An exposed β-strand poses a double chemical problem for a binder: its backbone needs well-aligned hydrogen-bond partners, while the oily side chains around it need cover from water. The site here, on a fimbrial-type adhesion domain-containing protein from Burkholderia, combined two such strands with nearby loops and the start of the chain. The binder was a nanobody, and residues of both are numbered sequentially, without an antibody numbering scheme. All structures and binding effects below were computed, not measured.

Target sequence: MPPVSAGKLNQAGATAGDTGFNIGLSCQSGSNVYVTLTDLTDPSNTSTNLSLVPGSTASDVKLRILRNGNPVGFGPDSADPGNPNQWLVGPSSSTSSIPLSAQYVSTGRVTPGTVKGAATFTLSYQ

Starting nanobody: QVQLVESGGGSVQAGGSLRLSCAASGYTSRLYLMGWFRQAPGKEREGVAALSIPMGKTYYADSVKGRFTVSLDNAKNTVYLQMNSLKPEDTALYYCAASSHLLFGDDPFYLYNYWGQGTQVTVSA

Computed backbone of the complex, before any changes:
């Protein structure tokens, strides 16, 4: 993601640095593909704000992942049906990627520094 | 299970070029970041160049911008580092590294969980 000045993140809820990305898939056949994103730094996090990794130096800033322009929530690393904040991607036979975006989000008065976040994802065939 | 094997290191005179290769192999892995680090004698290891596969973006340390290019051959699971206009200060052990995590933010040189053995690059004046 490109660096962004604290001036664009000058109040709580402000966002910047929107960057599209795709998770490439090799889906197993037979069902629908569901996905959950897990906050690697705090696996219990079920909010839409991704925790910063230790060693990040910016304050009052987090990261969010967008699906169709809307923030997604994080959930446990589980493939179980009904996992929190799990969503349907599509049929396994026609699903080859998950298109998403990442953005910076302010949670207060941002102080400059590095912003680092990490996530994993888990597929579920239902 | 992921293994990274570097090649292409060697000795070259200042102003010369080298191309490093890093072949990735393993089972069930999804690699999302692939990058190059280097360590000179008596120095800490530093990030040199990285490529985010999901974002399709490349990142470079300021000391190598405009001289080094990282690229990926998806069909071969191989990342390359083209090093041009080499300087004696580029002399180091170069490591290929990869991450199986989705990484976000403005610093692409953290949480690499797979590492190669390194290949020596020596640049003489």
């Amino acid at each position: 993601m490109p660096p962004v000045s604290a001036g664009k993140l000058n109040q709580a809820g402000a966002t910047a640095g929107d960057t599209g990305f795709n998770i490439g898939l090799s889906c197993q056949s037979g069902s629908n593909v569901y996905v959950t994103l897990t906050d690697l730094t705090d696996p219990s996090n079920t909010s839409t704000n991704l925790s910063l990794v230790p060693g990040s130096t910016a304050s009052d800033v987090k990261l969010r992942i967008l699906r169709n322009g809307n923030p997604v929530g994080f959930g446990p690393d589980s493939a179980d049906p009904g996992n929190p904040n799990q969503w349907l991607v599509g049929p396994s036979s026609s699903t080859s990627s998950i298109p998403l975006s990442a953005q910076y989000v302010s949670t207060g008065r941002v102080t400059p520094g590095t912003v680092k976040g990490a996530a994993t994802f888990t597929l579920s065939y239902q | 299970q992921v293994q990274l094997v570097e090649s292409g290191g060697g000795s070259v005179q200042a102003g010369g070029s080298l191309r490093l290769s890093c072949a990735a192999s393993g089972y069930t892995s999804r690699l999302y970041l692939m990058g190059w680090f280097r360590q000179a004698p008596g120095k800490e290891r530093e990030g040199v160049a990285a490529l985010s596969i999901p974002m399709g973006k490349t990142y470079y340390a300021d000391s190598v911008k405009g001289r080094f290019t990282v690229s990926l051959d998806n069909a071969k699971n191989t990342v390359y580092l083209q090093m041009n206009s080499l300087k004696p200060e580029d002399t180091a052990l170069y490591y290929c590294a990869a991450s199986s995590h989705l990484l976000f933010g403005d610093d692409p040189f953290y949480l690499y969980n797979y590492w190669g053995q390194g290949t020596q690059v020596t640049v003489s004046a």

In the starting model, the nanobody's CDR3 loop ran along one strand, its L102, F104 and D106 pairing backbone to backbone with the target's A119, G117 and V115. CDR2 met the other strand around target F21, and CDR1 rested against target F121. Each variant was compared with the parent, meaning the best design up to that point.

M55Q, in CDR2, gave a predicted loss. Methionine had lain against the target's M1, T19 and F21. Glutamine kept only F21, adding a hydrogen bond to the backbone of target N22, and the binder's P54 and Y59 lost their hydrogen bonds. Some new contacts formed in CDR1 and CDR3, but a polar amide was probably a poor trade on this largely nonpolar patch.

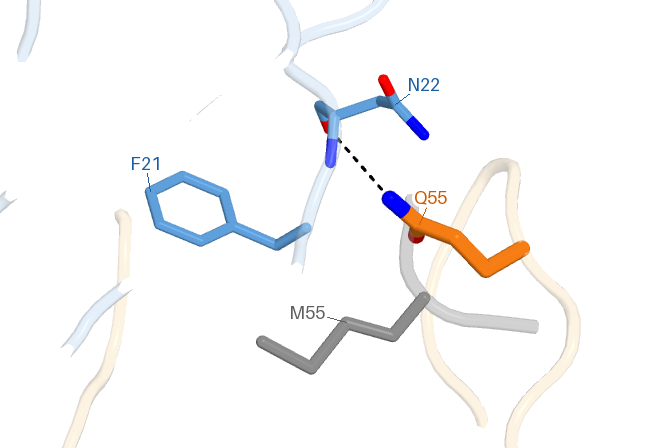
M55Q beside target F21 and N22, with the old side chain in gray, the new one in orange and the target's residues in blue. Dashes in these pictures mark polar contacts in a single prediction; the text goes by what most predictions agree on, which may be fewer bonds.

With Y110D, in CDR3, predicted affinity fell sharply. Tyrosine had covered the target's V53 and K116 and hydrogen-bonded to the backbone of G117. The variant had no reliable modelled pose. Aspartate might seem a natural partner for lysine, but it is short and costly to bury, and presumably could not stand in for the ring.

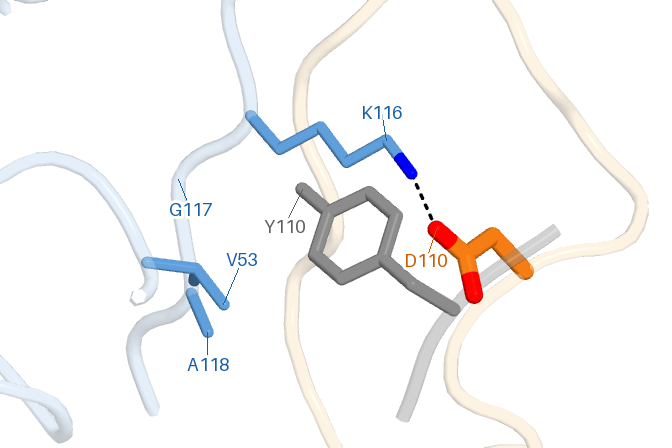
Y110D with target V53, K116, G117 and A118.

Predicted affinity was also lower for D106L. This CDR3 aspartate had sat against the target's T114 and V115, bonding to the V115 backbone through both its main chain and its side chain. Leucine touched only target K116, and the whole binder shifted, with P54 losing its grip on target F21 and R30 finding new polar partners. A side chain able to hydrogen-bond may help hold the loop in register.

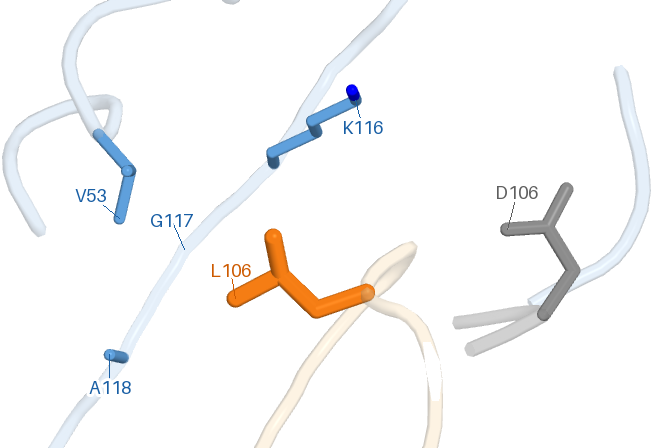
D106L with target V53, K116, G117 and A118, the old binder laid onto the new pose.

Y32R+L102V was much less likely to bind, by the model. In the parent, Y32 of CDR1 leaned on target F121, while L102 touched target I23 and paired with A119. No convincing complex emerged. Either a new charge beside an aromatic ring or a shorter side chain in CDR3 could have been responsible.

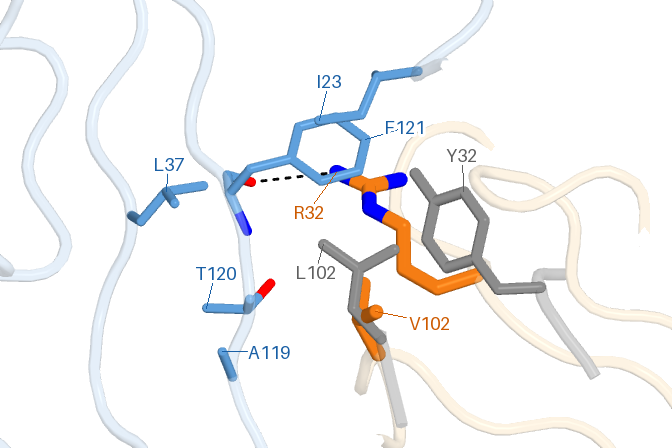
Y32R+L102V near target I23, L37, A119 and F121.

M55F+Y110F brought a predicted gain and became the parent. F55 kept methionine's contacts with the target's M1, T19 and F21 and extended to G20, plausibly because a flat ring lies well over a glycine. F110 gave up the hydrogen bond to target G117 but still touched it, along with V53 and K116. The tyrosine hydroxyl thus looked dispensable, though neither replacement can take the credit alone.

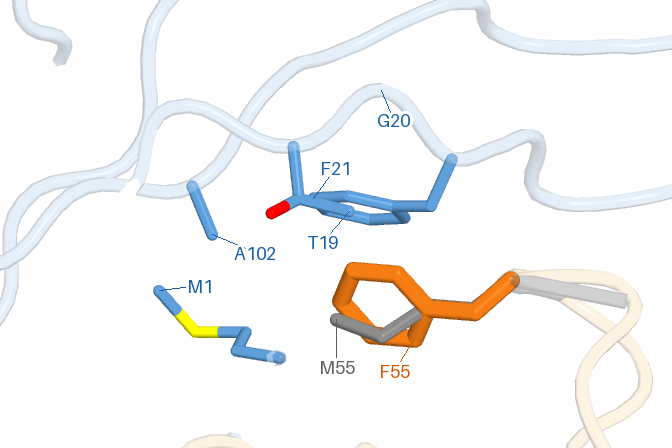
M55F against target M1, T19, G20 and F21.

S29Y+F55P produced a large predicted loss. Position 29, in CDR1, had no lasting contact with the target before or after. Proline at 55 abandoned the patch that phenylalanine had covered, and the neighbouring P54 lost both target F21 and its backbone bond to N22. That makes the proline the likelier cause, as it removed the ring and constrained the loop.

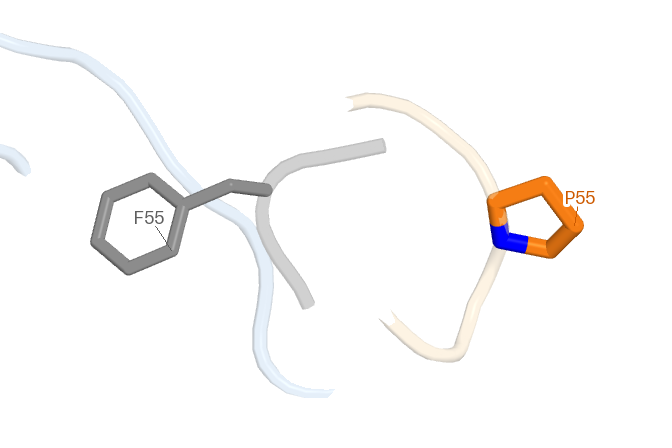
F55P, with no target residue close enough to be drawn.

On its own, L102T decreased predicted affinity steeply. Leucine had rested against target I23 while its backbone paired with A119; with threonine, the model could not place the binder with confidence. Threonine, like the valine tried earlier, is shorter and branches next to the backbone, so both may lack the reach to fill this hydrophobic spot.

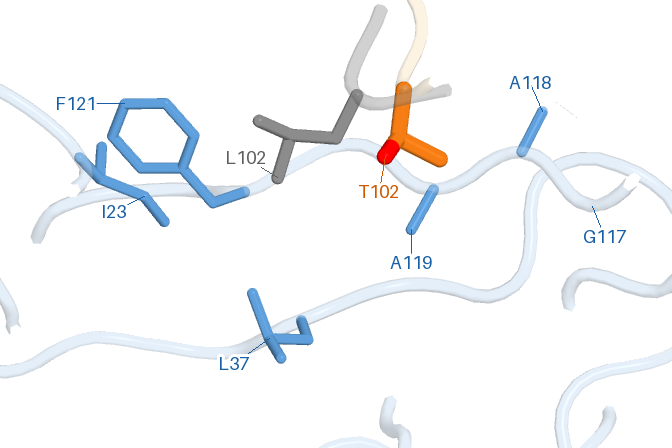
L102T on the parent's pose, near target I23, L37, A119 and F121.

For G105V+D106H, predicted affinity was far lower. G105 had made a backbone hydrogen bond with target M1, and D106 had bonded to V115 while touching P3 and T114. No dependable pose remained. Valine may have crowded a place suited to glycine, or histidine may have been too bulky to copy aspartate's bond.

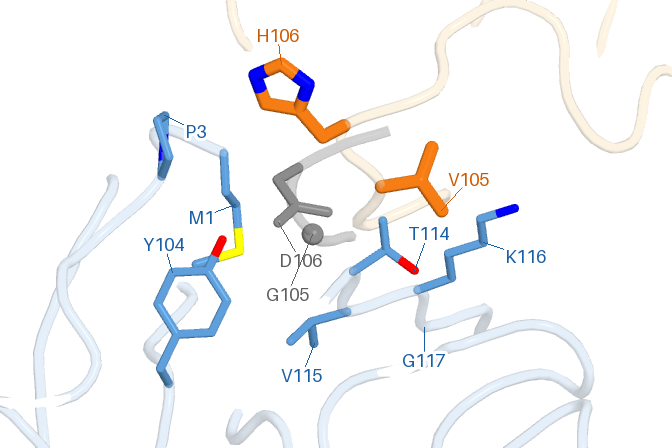
G105V+D106H near target M1, P3, T114 and V115.

Y59D+D107N led to a large predicted loss as well. Y59, in CDR2, had hydrogen-bonded to the backbone of target M1, and D107, in CDR3, had formed a salt bridge with target K116. The variant's placement was uncertain. Aspartate lacks tyrosine's reach and asparagine lacks aspartate's charge, so both interactions were at risk.

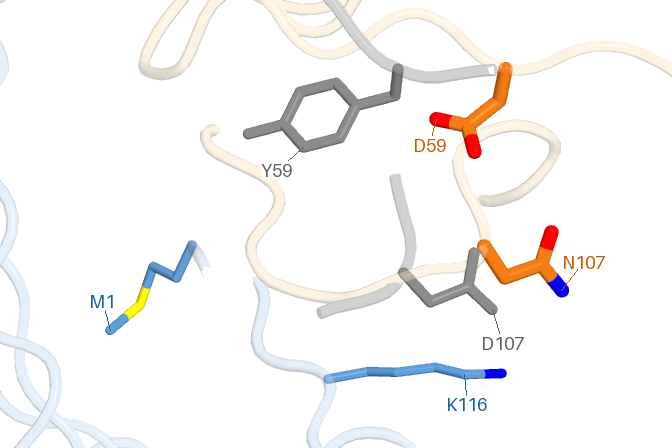
Y59D+D107N with target M1 and K116.

Predicted affinity dropped heavily with F104G+L111Y, both in CDR3. The binder's F104 had filled a hydrophobic pocket lined by the target's F21, L50, L63, I65 and A102, and L111 had touched target V53. The model found no trustworthy arrangement. Glycine would leave that pocket empty, which is the most natural explanation, although the larger residue at 111 may have contributed.

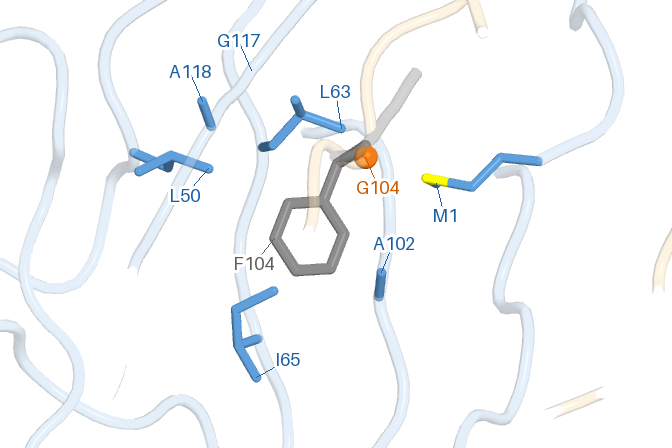
F104G on the parent's pose, amid target L50, L63, I65 and A102.

Y32Q+D106N raised predicted affinity, and both replacements were carried forward. Asparagine preserved aspartate's bonds to target V115 and added one to the backbone of G113, though it no longer touched P3. Its amide can donate hydrogen bonds as well as accept them, a useful trait beside exposed backbone. Q32 only grazed target F121, while the binder's L102 now lay against both F121 and A119. Either change could have driven the gain.

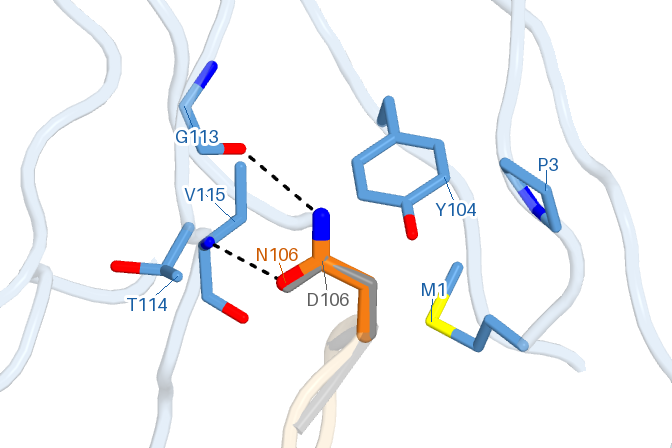
D106N near target G113, T114 and V115.

F55L+F110P was far less likely to bind, by the model. F55 had covered the target's M1 and T19 to F21, and F110 had covered V53, K116 and G117. With both rings gone, no credible pose was found. Leucine offers less flat surface, and proline could have distorted CDR3, but their effects cannot be separated.

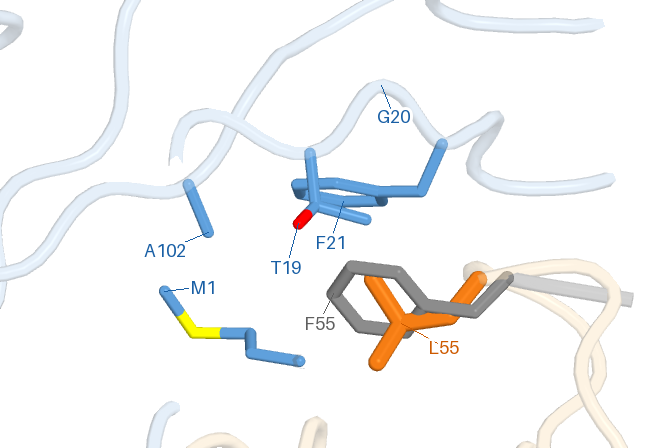
F55L with target M1, T19, G20 and F21.

Predicted affinity decreased with S29W+L102F. Tryptophan, like serine, made no stable contact with the target. F102 kept target I23, F121 and the backbone bond to A119, but lost leucine's other contact with A119. The binder's R30 also let go of target F121, and L103 of A118. The ring may have been too large for the space, although W29 could have disturbed its neighbour R30.

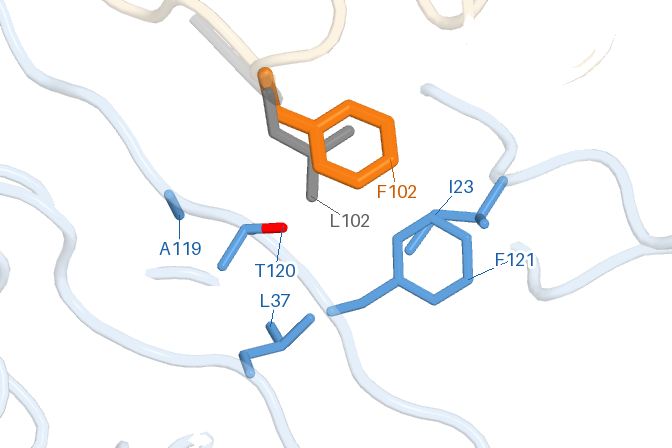
L102F near target I23, L37, A119 and F121.

Y112F left predicted affinity essentially unchanged, and the parent stayed. Neither ring at this CDR3 position engaged the target consistently, so the hydroxyl apparently had little to contribute to the interface.

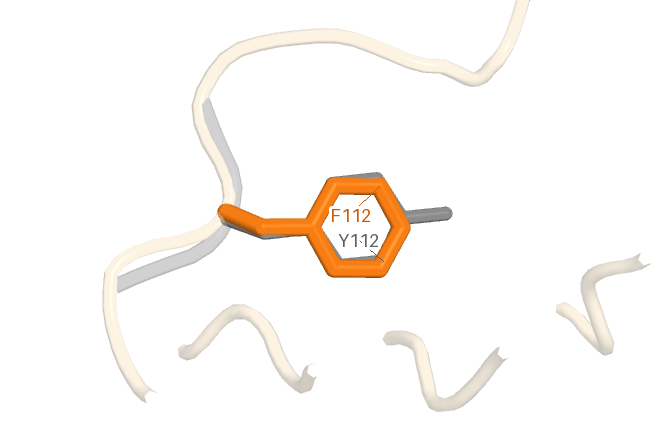
Y112F, with no target residue near enough to be shown.

H101Y, in CDR3, was a predicted gain and gave a new parent. Histidine had touched only target L40; tyrosine kept that contact and reached T120 too, while the binder's L103 lost touch with target A118. The larger ring probably covered more of the surface between the target's loop and strand. As a single replacement, it can be credited with the improvement.

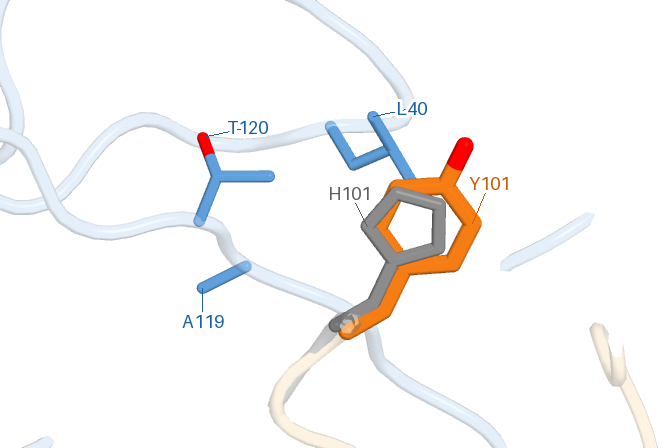
H101Y with target L40, A119 and T120.

With L31I+S52N, predicted affinity stayed about level, and neither replacement was kept. These CDR1 and CDR2 positions had no persistent target contact in either form. Elsewhere, the binder's F55 reached target A102 and L103 regained A118, while R30 lost F121, changes that may have offset one another.

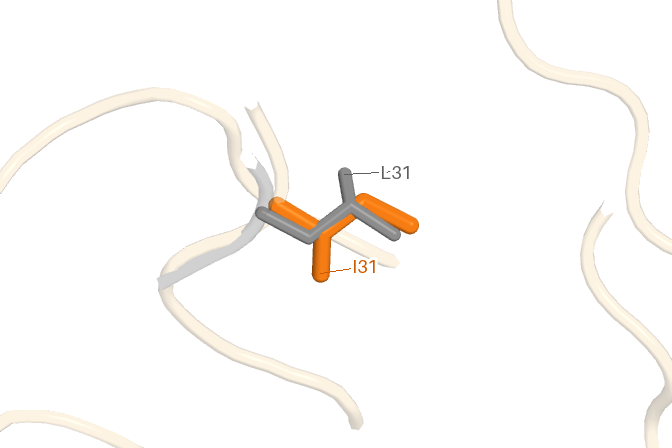
L31I, with no target residue within drawing range.

G56S made no appreciable difference to predicted affinity and was not adopted. Neither glycine nor serine held on to the target, and CDR2 seemed to tolerate a small side chain here.

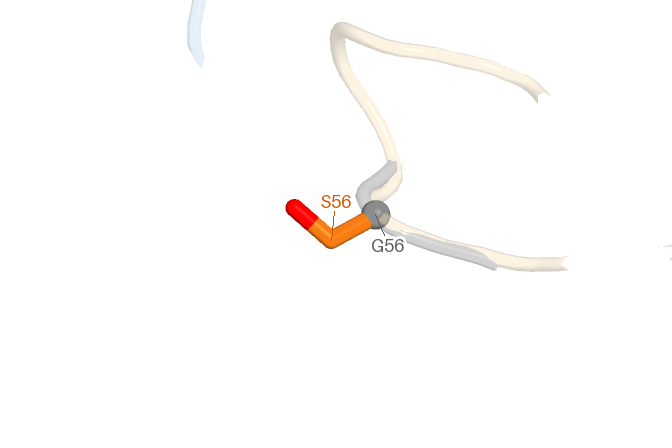
G56S, with no target residue close enough to appear.

G56S+K57A likewise matched the parent in predicted affinity, so the parent remained. Position 56 again stayed clear of the target. K57 had only brushed target T19 and alanine lost that contact, suggesting that the lysine added little.

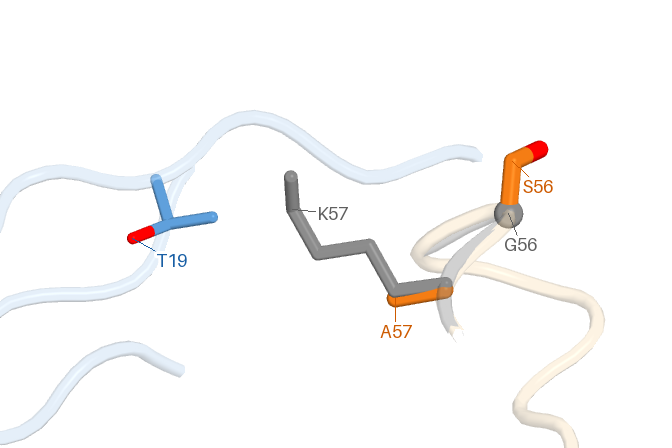
G56S+K57A with target T19.

The best design overall carried Y32Q+M55F+H101Y+D106N+Y110F. Its predicted affinity was far higher than the starting nanobody's, and its interface was modelled with confidence.

Final nanobody: QVQLVESGGGSVQAGGSLRLSCAASGYTSRLQLMGWFRQAPGKEREGVAALSIPFGKTYYADSVKGRFTVSLDNAKNTVYLQMNSLKPEDTALYYCAASSYLLFGNDPFFLYNYWGQGTQVTVSA

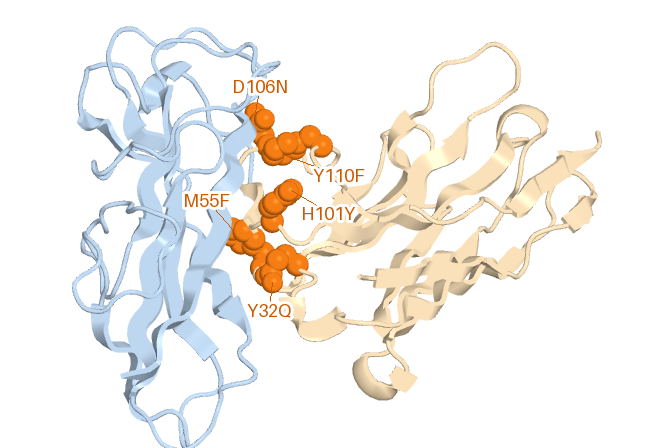
The whole final complex, with the target in pale blue, the binder in pale orange and the side chains that differ from the start as orange spheres.

For this target, the predictions favor a CDR3 that pairs with the V115 to A119 backbone and sets hydrophobic side chains alongside it. On the binder, that means phenylalanine at 104 for the pocket, leucine at 102 beside target I23, and tyrosine at 101 over target L40 and T120. Aromatic rings were favored at 55, over the target's T19 to F21, and at 110, against V53 and K116. Position 106 suited a compact polar side chain, with asparagine bonding to the backbone of target G113 and V115.

The binder's G105 and Y59, which hydrogen-bonded to target M1, and D107, beside target K116, are prudent to keep, though each was changed only in a pair. Positions 31, 52, 56, 57 and 112 tolerated the replacements tried without a predicted gain. The predictions argue against short, branched side chains at 102, aspartate at 110, glutamine at 55 and leucine at 106. With less certainty, they also discourage proline in place of either aromatic ring, extra bulk at 102, and leaving the pocket around the binder's F104 empty.